Side-chain changes in a minibinder against chemotaxis protein CheW

A tryptophan on a β-strand marks one end of the site on the target, chemotaxis protein CheW from Eubacteriales. From there, a hydrophobic surface of leucine, proline, valine and phenylalanine extends to a polar edge formed by a serine and an arginine. All structures and outcomes here are computational predictions of the interface, and no experiment supports them.

Target sequence: MAVKQMGSAPNENAYVCVRSGSLFFWLPMDQLLYITSSHTLRDAMVERKDPRDAPVALLDGRRIGVFSLRGLLGRPGADEERHALILQANGALCGLLVDEVTDTISAGAYTILPLPDAVKSPENTFLQGLIWMENRGAPAFLTEPELLLSISGQEAGQAI

Starting binder sequence: SLMELAEKLAKEFPDFEALKEEKKRAEKNPTDENIKKLFKEMEEAHGKSPEGKIVMAFFDLAS

The predicted pose of the binder on its target:
């Protein structure tokens, strides 16, 4: 059992819960501008002449990186991602493709379990830990408050 | 490999002591089928409990 004081900051936050395969992830609601379909985000993407170029979309007059959650985790099946979240943090925007947006959560107290060393990898450094809430019956991974956008911004050509 | 992951998870979660005994049996006959059976037994034994769901989520993330 984790020590008292949840692993998050003293202030409670709202989250959006998303699914990638059999896994669930909580993302900070205060970074979410809106949710749209993956079709809509992909239609806004700039044509890539080289497949190695970072995927970019034009939204709100800005070039933003487009990321697949499955891709960030090193998993196949990015074409199964049906929903897109438009995220904003620290003046940066990105689009994150996920399998499904499943819920919004107004979190009270919760327990965060850190990732065990055996589970940690370069692909999941954006995860803070795992949360289990009795009333939901399923665990979910909590993303770092700003780490996800730092990683996404770097990959999205915020790596200037 | 699945065997290396099972060992690491067993070290990180003391509640896996019984699974360590199953791992030792699988090592005497180290085929993928023995490892698959071990993890199927983990899912059956723990997949409905909070602890088991947590373990399976970590395993899924790491695989």

The 63-residue binder lays helix 4 across this surface, from target Trp132 to target Arg75, while helix 1 meets target Pro116 and Ala118. Each mutant is compared with the parent sequence, meaning the best design so far. All changes are in the binder.

Mutant 1. A57K, L61V and A62G alter helix 4. Ala57 rests on target Phe141 and Ala62 on target Val119, while Leu61 contacts target Leu23, Val119, Leu127 and Phe141 and hydrogen-bonds through its backbone to Arg75. The mutant underperforms badly in silico and is dropped. No reliable complex is predicted. A charge against the hydrophobic surface, together with smaller side chains nearby, probably disrupts packing.

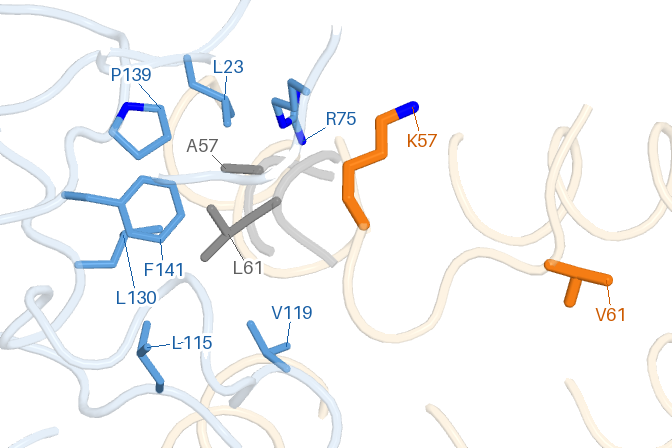
L61V and A57K overlaid on the parent pose, with old side chains gray, new ones orange, and target residues, including Leu23, Val119 and Phe141, blue. Throughout, dashed lines are the polar contacts of just the one model drawn; the text goes by what most predictions agree on, which may be fewer bonds.

Mutant 2. M3F, P50K and K53Q replace Met3, which has no steady target contact, Pro50, which lies against target Trp132, and Lys53, which hydrogen-bonds to the backbone of target Gly137. The modelled interaction gets much stronger, and this becomes the parent sequence. Lys50 still meets Trp132. Gln53 keeps the Gly137 bond, adds one to Trp132, and packs against Trp132 and Pro139. Binder Leu61 also reaches target Leu115, while Phe3 stays off the interface. Fuller engagement of the tryptophan may explain the gain, although no change is tested alone.

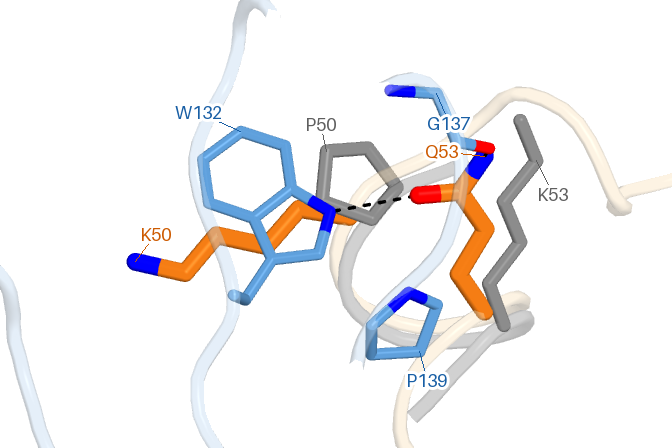
K53Q and P50K beside target Trp132, Gly137 and Pro139.

Mutant 3. K50I and Q53K change residues that contact target Trp132, and M56Q changes one without a steady partner. The result underperforms the parent sequence by a wide margin in silico, with no dependable pose. Lys53 is compatible with the starting complex, so its return is unlikely to be the whole cause. The β-branched Ile50 or the loss of Met56 may unsettle helix 4.

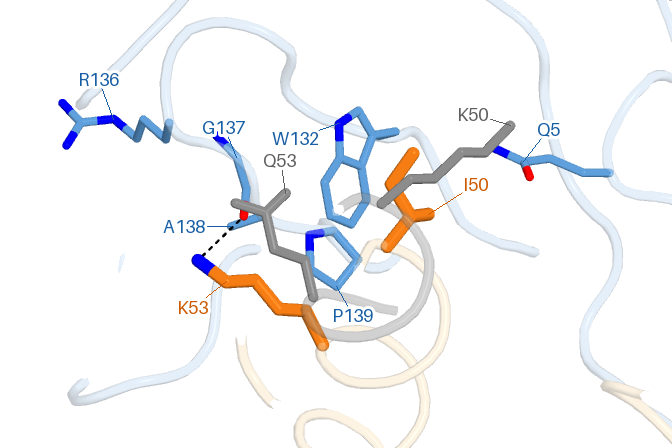
Q53K and K50I with target Trp132, Arg136, Gly137 and Pro139.

Mutant 4. This mutant combines K8T, F13M and D60T. Lys8 touches target Ala118, Phe13 has no steady contact, and Asp60 hydrogen-bonds to target Ser22 and, through its backbone, to Arg75. The modelled interaction gets weaker, so the parent sequence stands. Thr8 keeps Ala118, Met13 reaches target Pro116, and Thr60 trades the Ser22 bond for contact with target Leu23. Binder Gln53 loses its bond to Trp132, and binder Glu12 approaches the like-charged target Asp117. These indirect costs may outweigh the added packing.

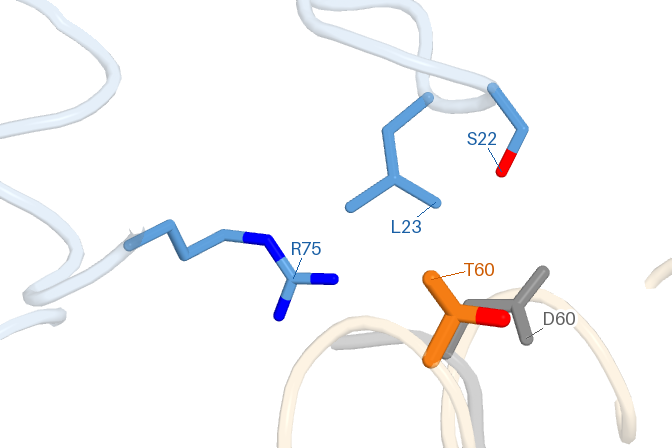
D60T with target Ser22, Leu23 and Arg75.

Mutant 5. K8N, E22L and D60K replace Lys8 on target Ala118, Glu22 outside the interface, and Asp60 with its bonds to target Ser22 and Arg75. The mutant outperforms the parent sequence in silico, and all three changes are carried forward. Asn8 still touches Ala118, and Leu22 makes no steady contact. Lys60 rests against Ser22 and keeps the backbone bond to Arg75, which requires no particular side chain. The contacts do not explain the gain, but they suggest that an acid is unnecessary near this arginine.

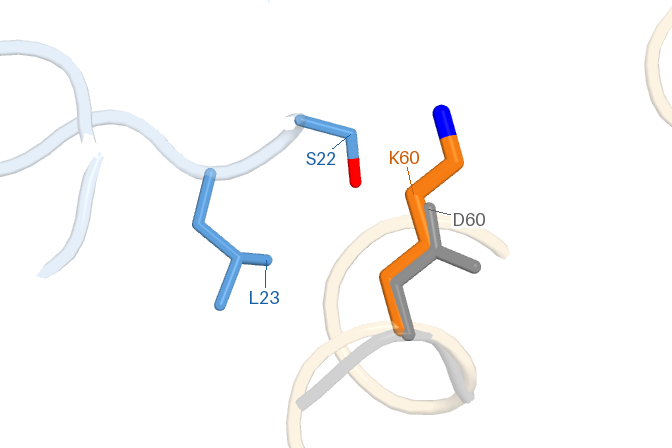
D60K beside target Ser22 and Leu23.

Mutant 6. L5N, E12L and I54L come next. Leu5 grazes target Ala118, Glu12 lies on target Pro116, and Ile54 sits among target Leu113, Leu130 and Trp132. The modelled interaction gets far weaker. Leu12 and Leu54 keep the same partners, but Asn5 has none, and binder Phe58 loses target Leu115. So small a shift hardly accounts for the drop. Isoleucine's shape may matter, or Leu5 may support the binder's own fold.

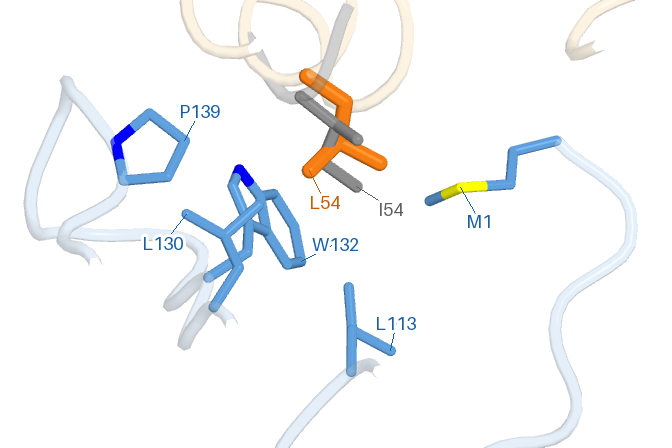
I54L among target Leu113, Leu130, Trp132 and Pro139.

Mutant 7. N8L and I54L accompany F58Q. Asn8 touches target Ala118, Ile54 occupies the patch beside target Trp132, and Phe58 spans target Leu115, Pro116, Val119, Leu130 and Phe141. In silico, this combination underperforms severely. Leu8 keeps Ala118 and Leu54 adds target Pro139, but Gln58 misses Leu115 and Phe141, and binder Ala57 and Leu61 also lose packing. A polar amide is probably a poor substitute for the ring on this nonpolar surface.

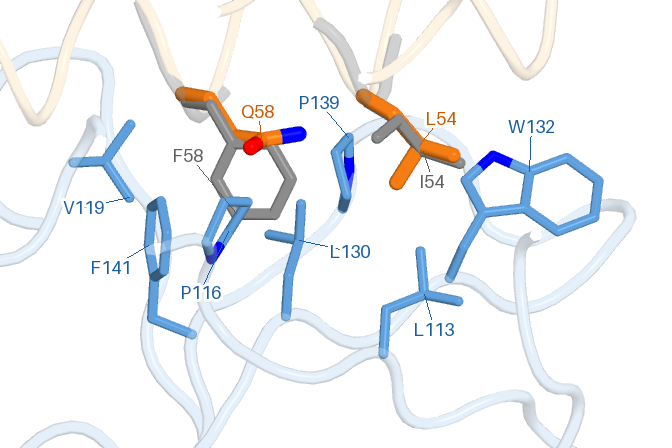
F58Q and I54L with target Pro116, Val119, Leu130, Trp132 and Phe141.

Mutant 8. F58G, L61Q and S63Y replace Phe58 and Leu61, which share target Leu115, Val119 and Phe141, and Ser63, which brushes target Arg75. The modelled interaction gets much weaker, and the binder cannot be placed with confidence. Glycine removes a side chain and favors helices poorly, while glutamine adds polarity, so the hydrophobic center of the interface is probably lost.

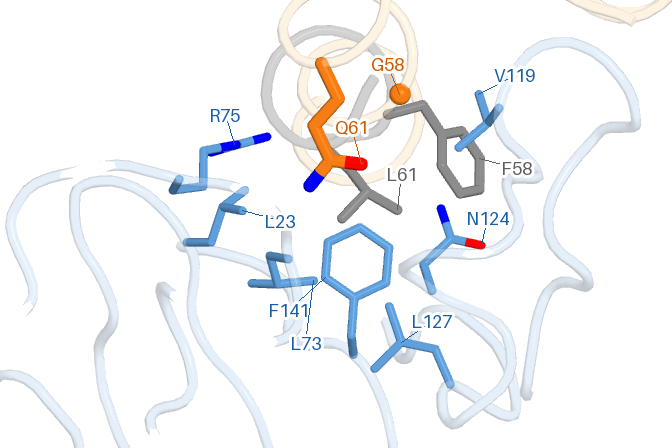
L61Q and F58G overlaid on the parent pose, with target Leu23, Val119, Leu127 and Phe141.

Mutant 9. K50P, K60E and A62L act along helix 4, where Lys50 meets target Trp132, Lys60 meets target Ser22 and Arg75, and Ala62 meets target Val119. The mutant underperforms heavily in silico. Each new residue keeps those partners, and Glu60 even hydrogen-bonds to Ser22. However, binder Gln53 loses its Trp132 bond, and binder Leu61 leaves target Leu115 and Val119. The bulkier Leu62 may displace its neighbor, and Pro50 may alter the approach to the tryptophan.

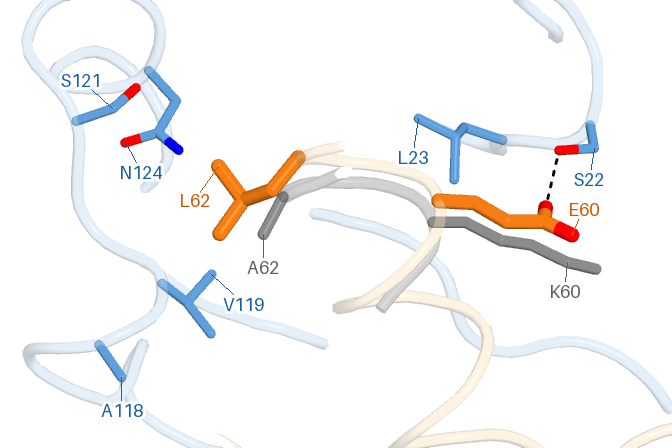
K60E and A62L with target Ser22, Leu23, Ala118 and Val119.

Mutant 10. L9E, E12P and F58E change Leu9, in slight contact with target Val119, Glu12 on target Pro116, and Phe58 at the hydrophobic center. A far weaker modelled interaction follows, without a reliable pose. Burying a carboxylate at position 58 is likely to be costly, and proline may distort helix 1.

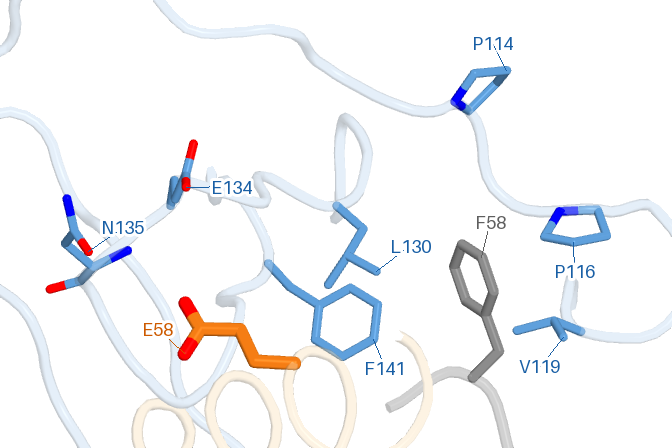
F58E overlaid on the parent pose, with target Pro116, Val119, Leu130 and Phe141.

Mutant 11. The changes are L22I, Q53K and F58L. Leu22 lies off the interface, Gln53 engages target Trp132, Gly137 and Pro139, and Phe58 covers the central patch. The mutant performs about as well as the parent sequence in silico and is not adopted. Lys53 retains Trp132 packing and the Gly137 bond but loses the Trp132 bond. Leu58 keeps target Pro116, Val119 and Phe141. Leucine appears to cover enough of the patch, and the hydrogen bond to tryptophan seems dispensable in this combination.

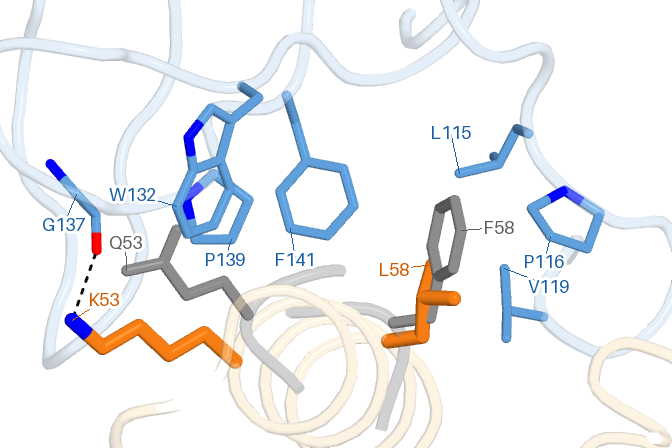
F58L and Q53K with target Pro116, Val119, Trp132, Gly137 and Phe141.

Mutant 12. K50R, F58M and A62L replace Lys50 on target Trp132, the central Phe58, and Ala62 on target Val119. Here the modelled interaction gets weaker. Arg50 and Leu62 keep their partners, but Met58 reaches only target Pro116 and Val119. Binder Leu61 loses target Leu115 and Val119, as in mutant 9, which supports the inference that leucine at position 62 crowds it.

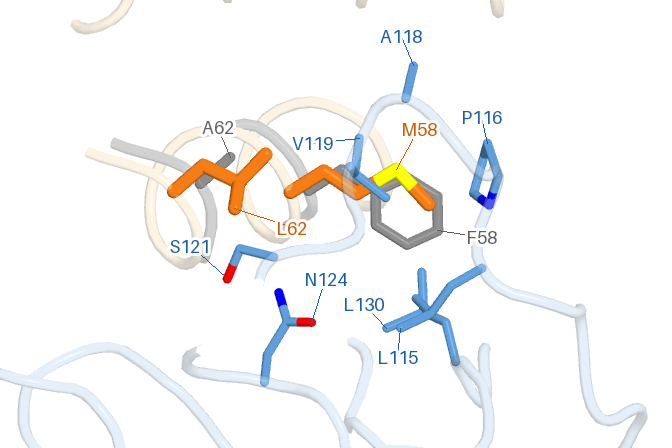
F58M and A62L with target Leu115, Pro116, Val119 and Leu130.

Mutant 13. L9Y and E12R change residues next to target Val119 and Pro116, and L61F changes the leucine lodged among target Leu115, Val119, Leu127 and Phe141. The mutant greatly underperforms in silico, and no trustworthy complex emerges. The space around position 61 may not accept an aromatic ring, although the helix 1 changes could equally be responsible.

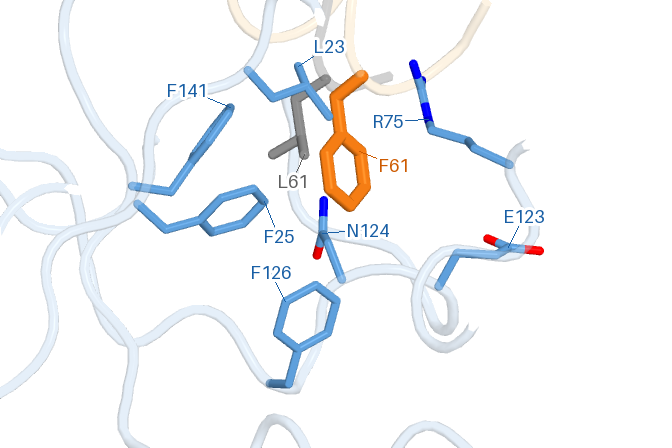
L61F with target Leu23, Phe25, Arg75 and Phe141.

Mutant 14. E12L, I54T and S63M replace Glu12 on target Pro116, Ile54 against target Leu113, Leu130 and Trp132, and Ser63 at the fringe of target Arg75. The modelled interaction gets far weaker. All three new residues make only glancing contact, and binder Gln53 loses its Trp132 bond. Threonine keeps isoleucine's branching but is smaller and polar, so it probably underfills the patch.

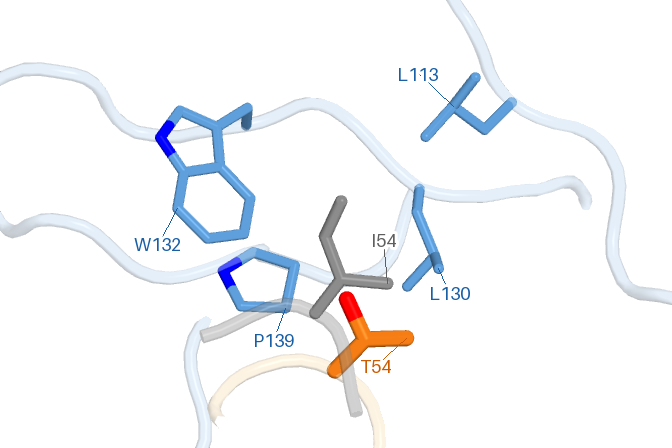
I54T among target Leu113, Leu130, Trp132 and Pro139.

Mutant 15. K50E, F58H and K60N alter Lys50 on target Trp132, Phe58 on the central patch, and Lys60 on target Ser22. The mutant underperforms the parent sequence in silico. Glu50 stays on Trp132, His58 keeps the old ring's partners except target Phe141, and Asn60 retains only the backbone bond to target Arg75. Histidine's flat but smaller, more polar ring may replace phenylalanine only in part.

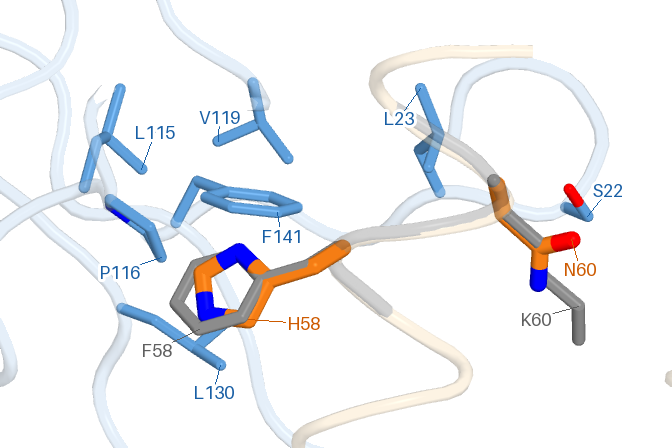
F58H and K60N with target Ser22, Leu115, Pro116, Val119 and Phe141.

Mutant 16. F58I, K60E and A62N change the central Phe58, Lys60 beside target Ser22, and Ala62 on target Val119. The modelled interaction becomes much weaker. Ile58 misses target Pro116 and Leu130, Glu60 leaves Ser22, and Asn62 only skims the surface. Helix 1 gains contacts, including a bond from Asn8 to the backbone of target Ala118, but binder Ile54, Ala57 and Leu61 all lose packing. The fit of helix 4 appears to count for more.

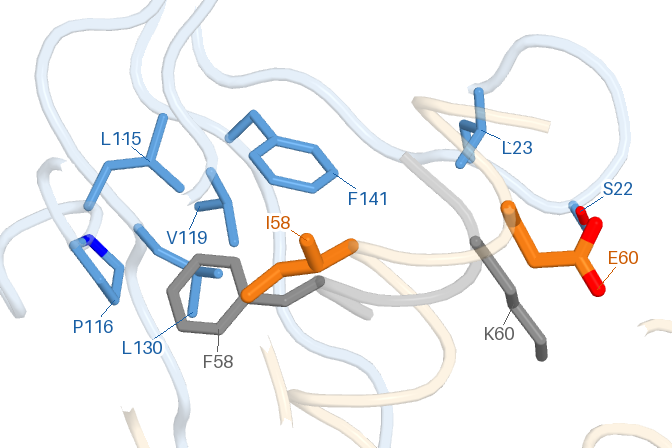
F58I and K60E with target Ser22, Leu115, Val119, Leu130 and Phe141.

Mutant 17. I54L, A57V and F58D replace residues that all touch target Leu130, with Ala57 and Phe58 also on target Phe141. The mutant underperforms sharply in silico and has no well-defined pose, leaving the parent sequence in place. Aspartate probably pays a high price for shedding water here, and valine may be too bulky at position 57.

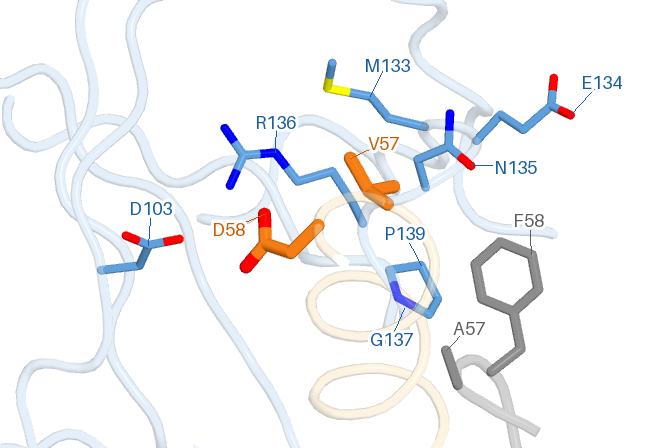
F58D and A57V overlaid on the parent pose, with target Met133, Glu134, Gly137 and Pro139.

The best design overall is mutant 5, which carries M3F, K8N, E22L, P50K, K53Q and D60K. It far outperforms the starting binder in silico, and its interface is predicted with confidence.

Final binder sequence: SLFELAENLAKEFPDFEALKELKKRAEKNPTDENIKKLFKEMEEAHGKSKEGQIVMAFFKLAS

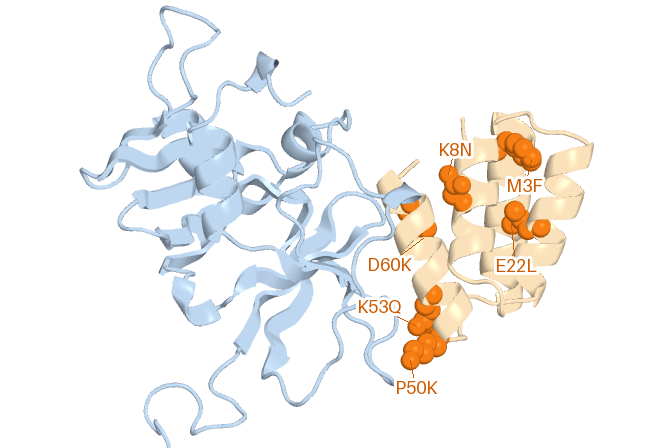
The final complex, with the target pale blue, the binder pale orange, and side chains that differ from the start as orange spheres.

The predictions favor a helix with a closely fitted hydrophobic face at binder positions 54, 57, 58, 61 and 62, although each preference is inferred from grouped changes. Isoleucine suits position 54, against target Leu113, Leu130 and Trp132. Position 58 favors phenylalanine or leucine, the only residues tried that reach both target Pro116 and Phe141. Leucine suits position 61, near target Val119 and Leu127, and alanines at 57 and 62 probably let the helix sit close.

At the edges, the predictions favor binder Lys50 and Gln53 against target Trp132, with lysine also tolerated at 53 in one combination. Binder Lys60 fits beside target Ser22, while target Arg75 bonds to the binder's backbone and appears to need no acidic partner. The predictions disfavor charged or polar residues on the hydrophobic face, added bulk at the alanines, and extra helix 1 contacts gained at the expense of helix 4 packing.